Editing a helical minibinder against a cyclic nucleotide-binding domain

A tyrosine stands out as the only aromatic residue on the strands of this site, which also takes in polar loops and helices rich in leucine and isoleucine. The target is a cyclic nucleotide-binding domain-containing protein, possibly just one domain of it. All complexes here are modeled, and all binding outcomes are predictions drawn from them.

Target sequence: MITMLADLIQKKTGLNEEELAVVLSCFKPFTATKNKLLLEENAVADRLYFINKGCLRLYYSNEDHSISTRFMAFEHTFLTSIVSFISREPSPEYIQAVETSELLVISHYDFFHLRETIPAWDKMYIYILEYGLTVITSKLSSLLTQNATERYRSLLKNNPELIQRLSNANLAAYLNISPETLSRLKSHI

Starting binder: DEEEREMYREAIRVDEELIEAGKELLELISSGSDDSDDEIDAAIARIRKLIKIEKRLQEYAERRARQ

Co-folded model of the target and the binder:
Amino acid sequence: MITMLADLIQKKTGLNEEELAVVLSCFKPFTATKNKLLLEENAVADRLYFINKGCLRLYYSNEDHSISTRFMAFEHTFLTSIVSFISREPSPEYIQAVETSELLVISHYDFFHLRETIPAWDKMYIYILEYGLTVITSKLSSLLTQNATERYRSLLKNNPELIQRLSNANLAAYLNISPETLSRLKSHI
Amino acid sequence: DEEEREMYREAIRVDEELIEAGKELLELISSGSDDSDDEIDAAIARIRKLIKIEKRLQEYAERRARQ
């Protein structure tokens, strides 16, 4: 639903109705089926996604073929490979739909060209950059300061609904632990 | 141990530098000057470099947590 996107943009930018309509016209609806890859490693991120319904994950592949999940984005948030989106260089990351997702999509071209006619649009760029940096620094901090038990307990406290929503494989990825560790934690807690 | 403590200190330094680089980029964008395009590009390149380091630190942290 475009209403939630409109509310977020208006809150962050203060655009009037006419400016908001121009911005919203640049977002196109797109349905990503479960497991669809929206961005592959080494492609340039040409899209920014807003999630009306569903879940996207941002992840990379390690040298040993294991997967490191950087972020999972849920309803009413944005997602892109921020390093590729702003630098125009190949992405080190993948974006994949974890479940069937209803998205609103803006191209890189439209995103940055809105600045030419709508100066307040820069506030949205600032918001997206600040959000992306916060996500990265929080993830590393969590991994360095919390063990698997502490991260699982934090999930139970702050987002217990995810236990039912995510498959065990995706929940283990969300917590950056092995499926075996997750199974052990579930049996004890 | 000493290796884990050194990685933690490096992670803190990288996160602090990311915040500083992000602040510099935000200030340049807020100024709106055409003359700042080269500085904006440099700030973006610095952020990209720091994010690559962050990625390697996350890989290391996850590997140690699995052991």

This 67-residue, two-helix binder is the current lead at the outset, and the model cannot place it confidently on the target. Edits always refer to binder residues.

1. For this binder, L25->A + S30->A is predicted to hinder binding. Both edits trim side chains on helix 1, removing hydrophobic bulk and a hydroxyl. Neither mutant nor lead docks reliably, so contacts cannot explain the result.

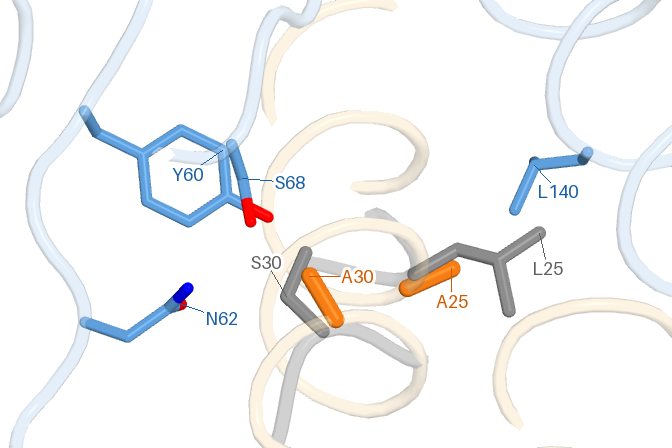
L25->A + S30->A near target Y60, N62, S68 and L140, with the old binder laid onto the new pose, old side chains gray, new ones orange and target residues blue. Only one of the repeated predictions is pictured each time, with dashes for its possible hydrogen bonds; the text counts only contacts that most of the models share.

2. Engineered into the current lead, M7->G + R48->F loosens predicted binding. Glycine may destabilize helix 1, while helix 2 trades a positive charge for an aromatic ring. The pose stays uncertain.

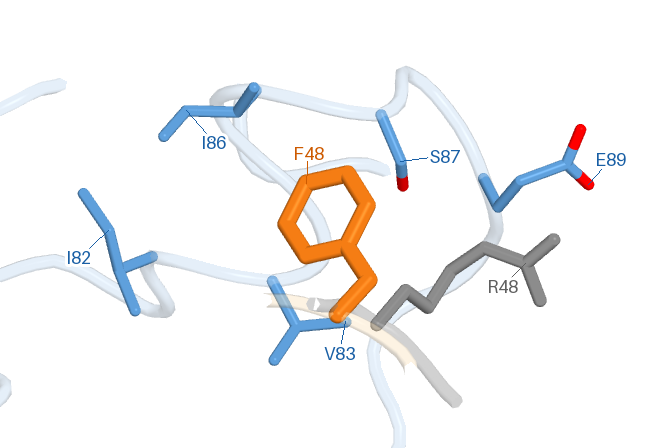
R48->F near target V83, I86, S87 and E89.

3. Flag on I44->D + E54->W: predicted affinity loss. Helix 2 gains an acid at a hydrophobic position and a bulky ring at an acidic one. Without a dependable pose, the cause is open.

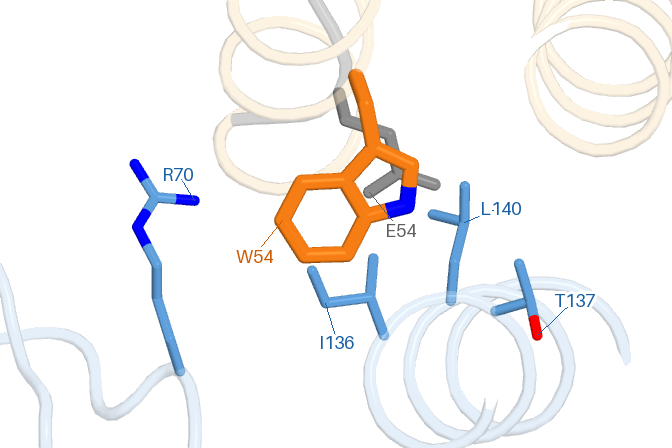
E54->W near target R70, I136, T137 and L140.

4. L57->Y + Q58->R is expected to hinder binding. These neighbors on helix 2 both grow, adding a phenol and a positive charge, but the complex remains too uncertain to interpret.

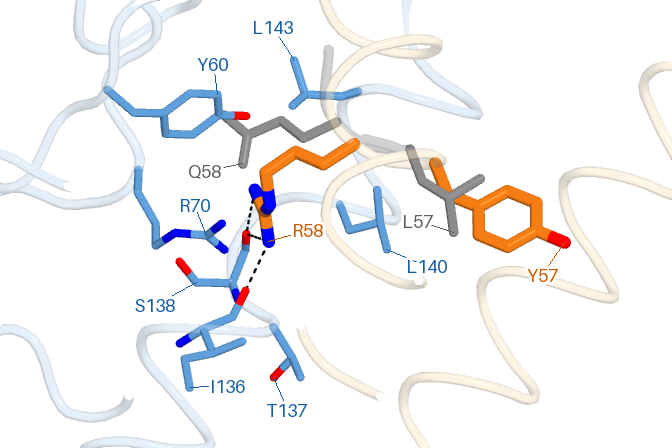
L57->Y + Q58->R near target Y60, R70, L140 and L143.

5. Built into the current lead, Y8->W + L25->M loosens modeled binding. Helix 1 gets a larger ring and a more flexible hydrophobe, with no trustworthy contacts to account for the drop.

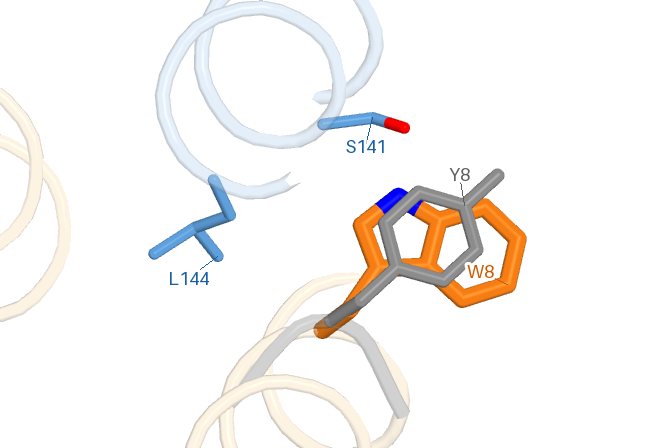
Y8->W near target S141 and L144, with the old binder laid onto the new pose.

6. Flag on I44->L + R48->D: predicted no-op for affinity. Helix 2 takes a conservative swap and a charge reversal. Since neither design has a settled pose, the tie says little about what these positions tolerate.

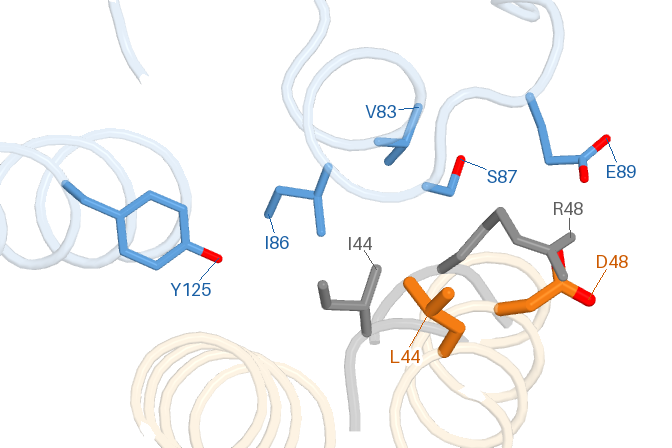
I44->L + R48->D near target V83, I86, S87 and E89.

7. For this binder, D15->N + E62->A hinders binding in the model. Each helix loses a negative charge, though the placement is too doubtful to identify any lost partner.

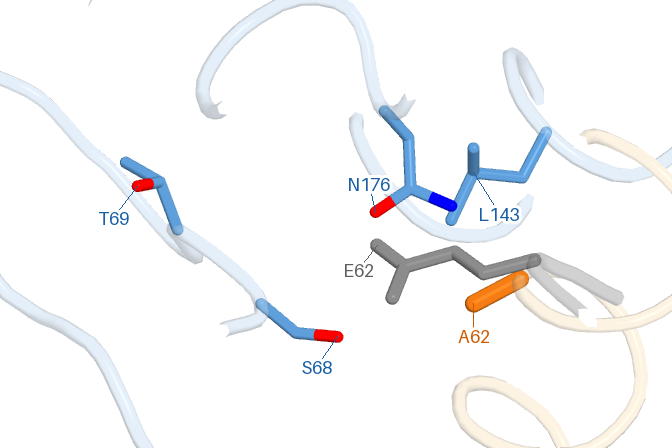
E62->A near target S68, T69, L143 and N176.

8. Added to the current lead, S30->R + L57->I is predicted to loosen binding. Helix 1 gains a long cation, and helix 2 a beta-branched residue, which generally suits helices less well than leucine. No reliable interface emerges.

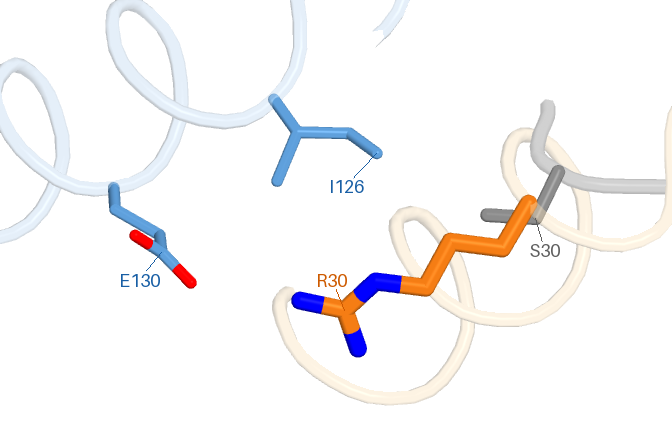
S30->R near target I126 and E130.

9. Flag on Y8->L + R48->M: little computed change in affinity. Each helix gains a nonpolar side chain, yet the binder still finds no clear seat. The starting design remains the current lead.

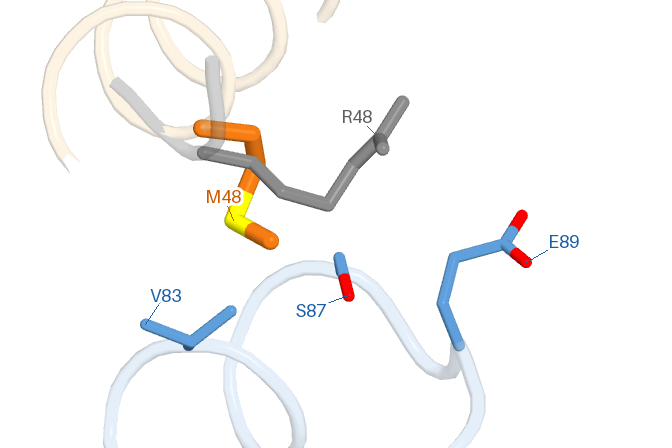
R48->M near target V83, S87 and E89.

10. For this binder, L26->V + I51->M is predicted to help binding greatly. A confident pose appears. V26 on helix 1 rests against target I126 and E130, while M51 on helix 2 reaches target V83, E93 and I136. Unbranched, flexible methionine may fit between those hydrophobic residues better than isoleucine, and the smaller valine may let helix 1 sit closer. Neither edit is tested alone, so the credit is shared. This mutant becomes the current lead.

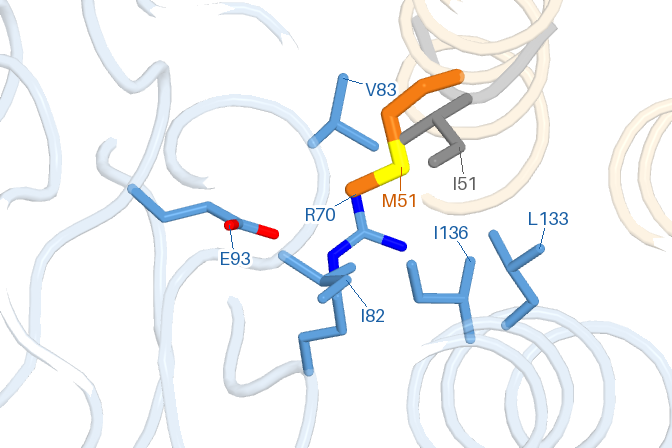
I51->M near target V83, E93, L133 and I136.

11. Engineered into the current lead, I44->L + Q58->L tightens predicted binding. On helix 2, L44 meets target I86 and S87 just as isoleucine did. Position 58 keeps target Y60 and K139 but exchanges L143 for R70, and leucine plausibly suits the ring and the aliphatic stems of those residues better than an amide does. Helix 1 adjusts too: binder A11 moves from target L140 to L144, I12 gains L144 and V14 gains L140, while D15 loses T137 and V26 loses I126. The gain cannot be assigned to one edit, and both carry forward in the current lead.

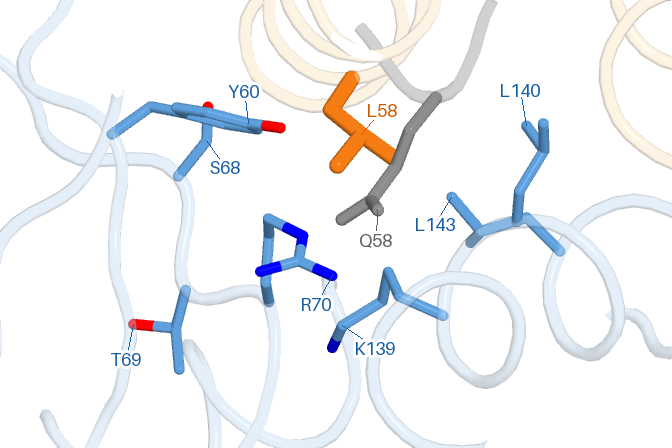
Q58->L near target Y60, R70, K139 and L143.

12. Flag on Y8->M + L18->Y: predicted no-op for affinity. On helix 1, M8 leans on target L144 as the tyrosine did. Y18 keeps leucine's contacts with target I136 and T137, adds L140 and hydrogen-bonds to R70. Binder R48 also gains hydrogen bonds to target S87 and the E89 backbone. However, binder V14 and D15 leave target L140, and D15 loses its hydrogen bond to S141. The gains and losses may cancel, and the lead stands.

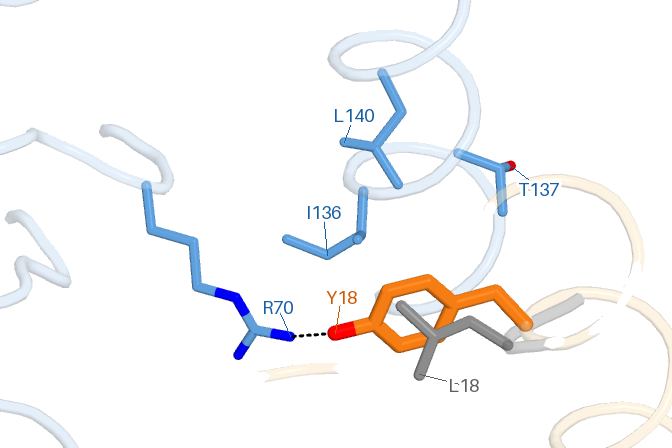
L18->Y near target R70, I136, T137 and L140.

13. L18->Y + S30->R is binding-neutral in the model. Y18 again hydrogen-bonds to target R70, now lying against L133, I136 and L140. Where binder S30 only grazed target I126, arginine packs against it and forms a salt bridge with E130. Farther back along helix 1, binder I12 loses target L144 and D15 loses S141. Both Y18 mutants give up that S141 hydrogen bond, suggesting that the larger ring nudges the helix. Neither edit is kept.

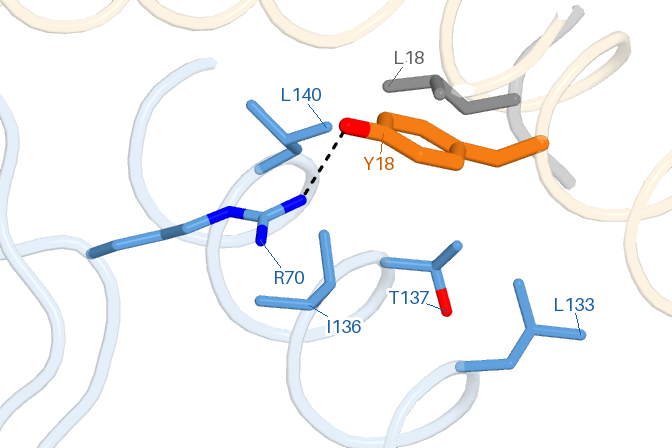
L18->Y near target R70, L133, I136 and L140.

14. Introduced into the current lead, M51->Q + E59->K loosens predicted binding. Q51 hydrogen-bonds to target Y60 but gives up methionine's packing on V83 and I136. Later in helix 2, K59 keeps target N62 and trades a hydrogen bond to the E63 backbone for a salt bridge with D64. Binder E62 gains hydrogen bonds to target S68 and N176, while I12 and D15 lose contacts. The new polar links probably fail to repay the lost hydrophobic packing, though the edits are not separated.

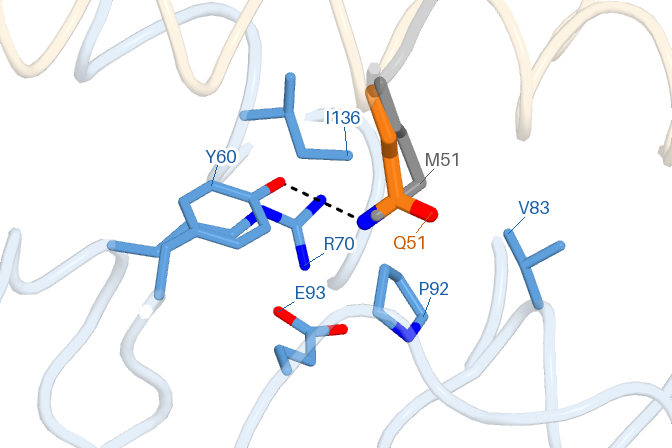
M51->Q near target Y60, V83, E93 and I136.

15. Flag on D15->E + K55->V: large predicted affinity loss. The confident pose disappears. In the lead, D15 on helix 1 hydrogen-bonds to target S141 and nestles against L140 and L144, while K55 on helix 2 pairs with target E41 and lies on Y60. Glutamate may be too long for the first spot, and valine cannot make the salt bridge at the second. Either edit, or both, could be responsible.

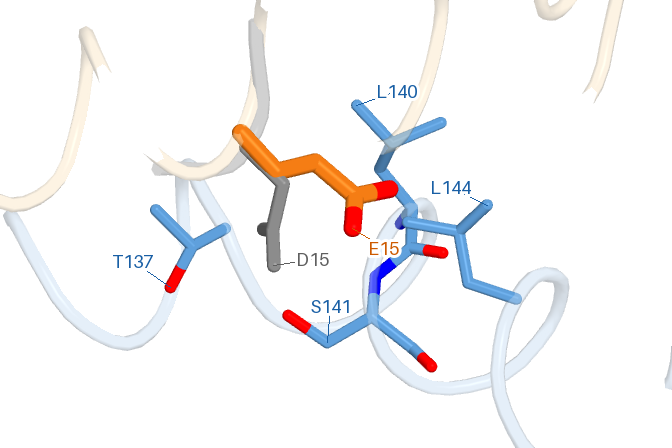
D15->E near target L140, S141 and L144, with the mutant laid onto the earlier design's pose.

16. For this binder, L18->R + R48->Y is predicted to hinder binding severely. The pose shifts. R18 leaves target I136 and T137 for L133. Y48 lies on target I86 and S87, abandoning arginine's contacts with V83 and E89 and its hydrogen bond to the P90 backbone. Binder A11, V14 and D15 also lose contacts. A charge on the hydrophobic face of helix 1 and a lost loop anchor on helix 2 are both plausible causes.

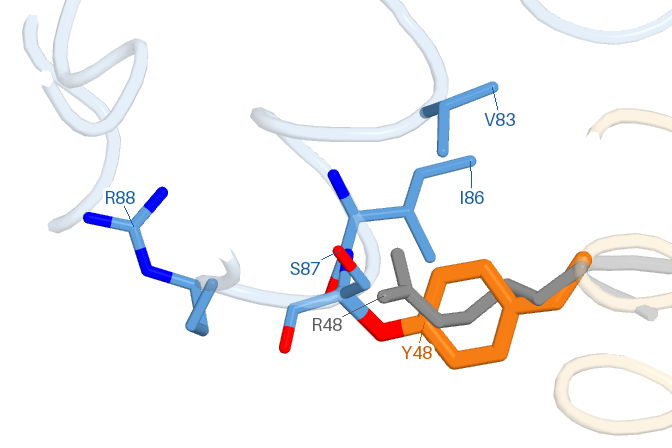
R48->Y near target V83, I86 and S87, with the old binder laid onto the new pose.

The best design overall is mutant 11, carrying L26->V + I44->L + I51->M + Q58->L. It has a confident modeled interface and far better predicted binding than the start.

Final binder: DEEEREMYREAIRVDEELIEAGKELVELISSGSDDSDDEIDAALARIRKLMKIEKRLLEYAERRARQ

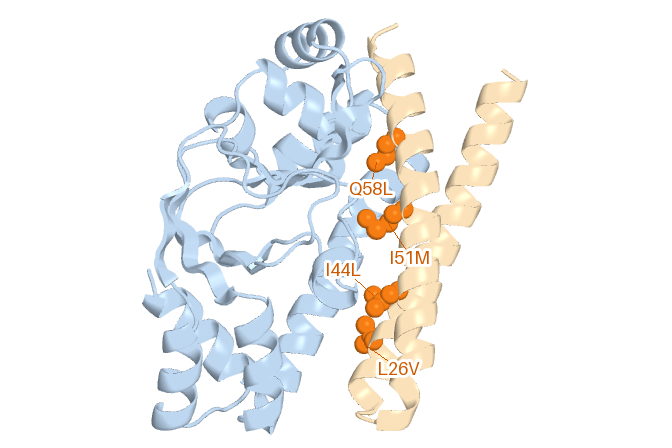
The final complex, with the target pale blue, the binder pale orange and side chains that differ from the start as orange spheres.

For this target, the predictions favor a hydrophobic core with well-placed polar anchors. On binder helix 1, Y8, A11, I12 and V14 cover target L140 and L144, L18 and I19 meet the stretch at I136 and T137, and L25, V26 and I29 cover the patch around L129. Position 18 also accommodates tyrosine, without predicted gain. On helix 2, the models favor leucine at 44 against target I86, flexible methionine at 51 between V83 and I136, and leucine at 58 against Y60.

The modeled anchors are a short acid at binder 15 for target S141, arginine at 48 for the P90 backbone, glutamate at 54 for Y60 and R70, and lysine at 55 for E41. With the caveat that every edit comes in a pair, the predictions argue against a charge at 18, a polar residue at 51, an aromatic at 48, a longer acid at 15 or a short hydrophobe at 55. They do not favor adding hydrogen bonds or salt bridges at the cost of existing packing.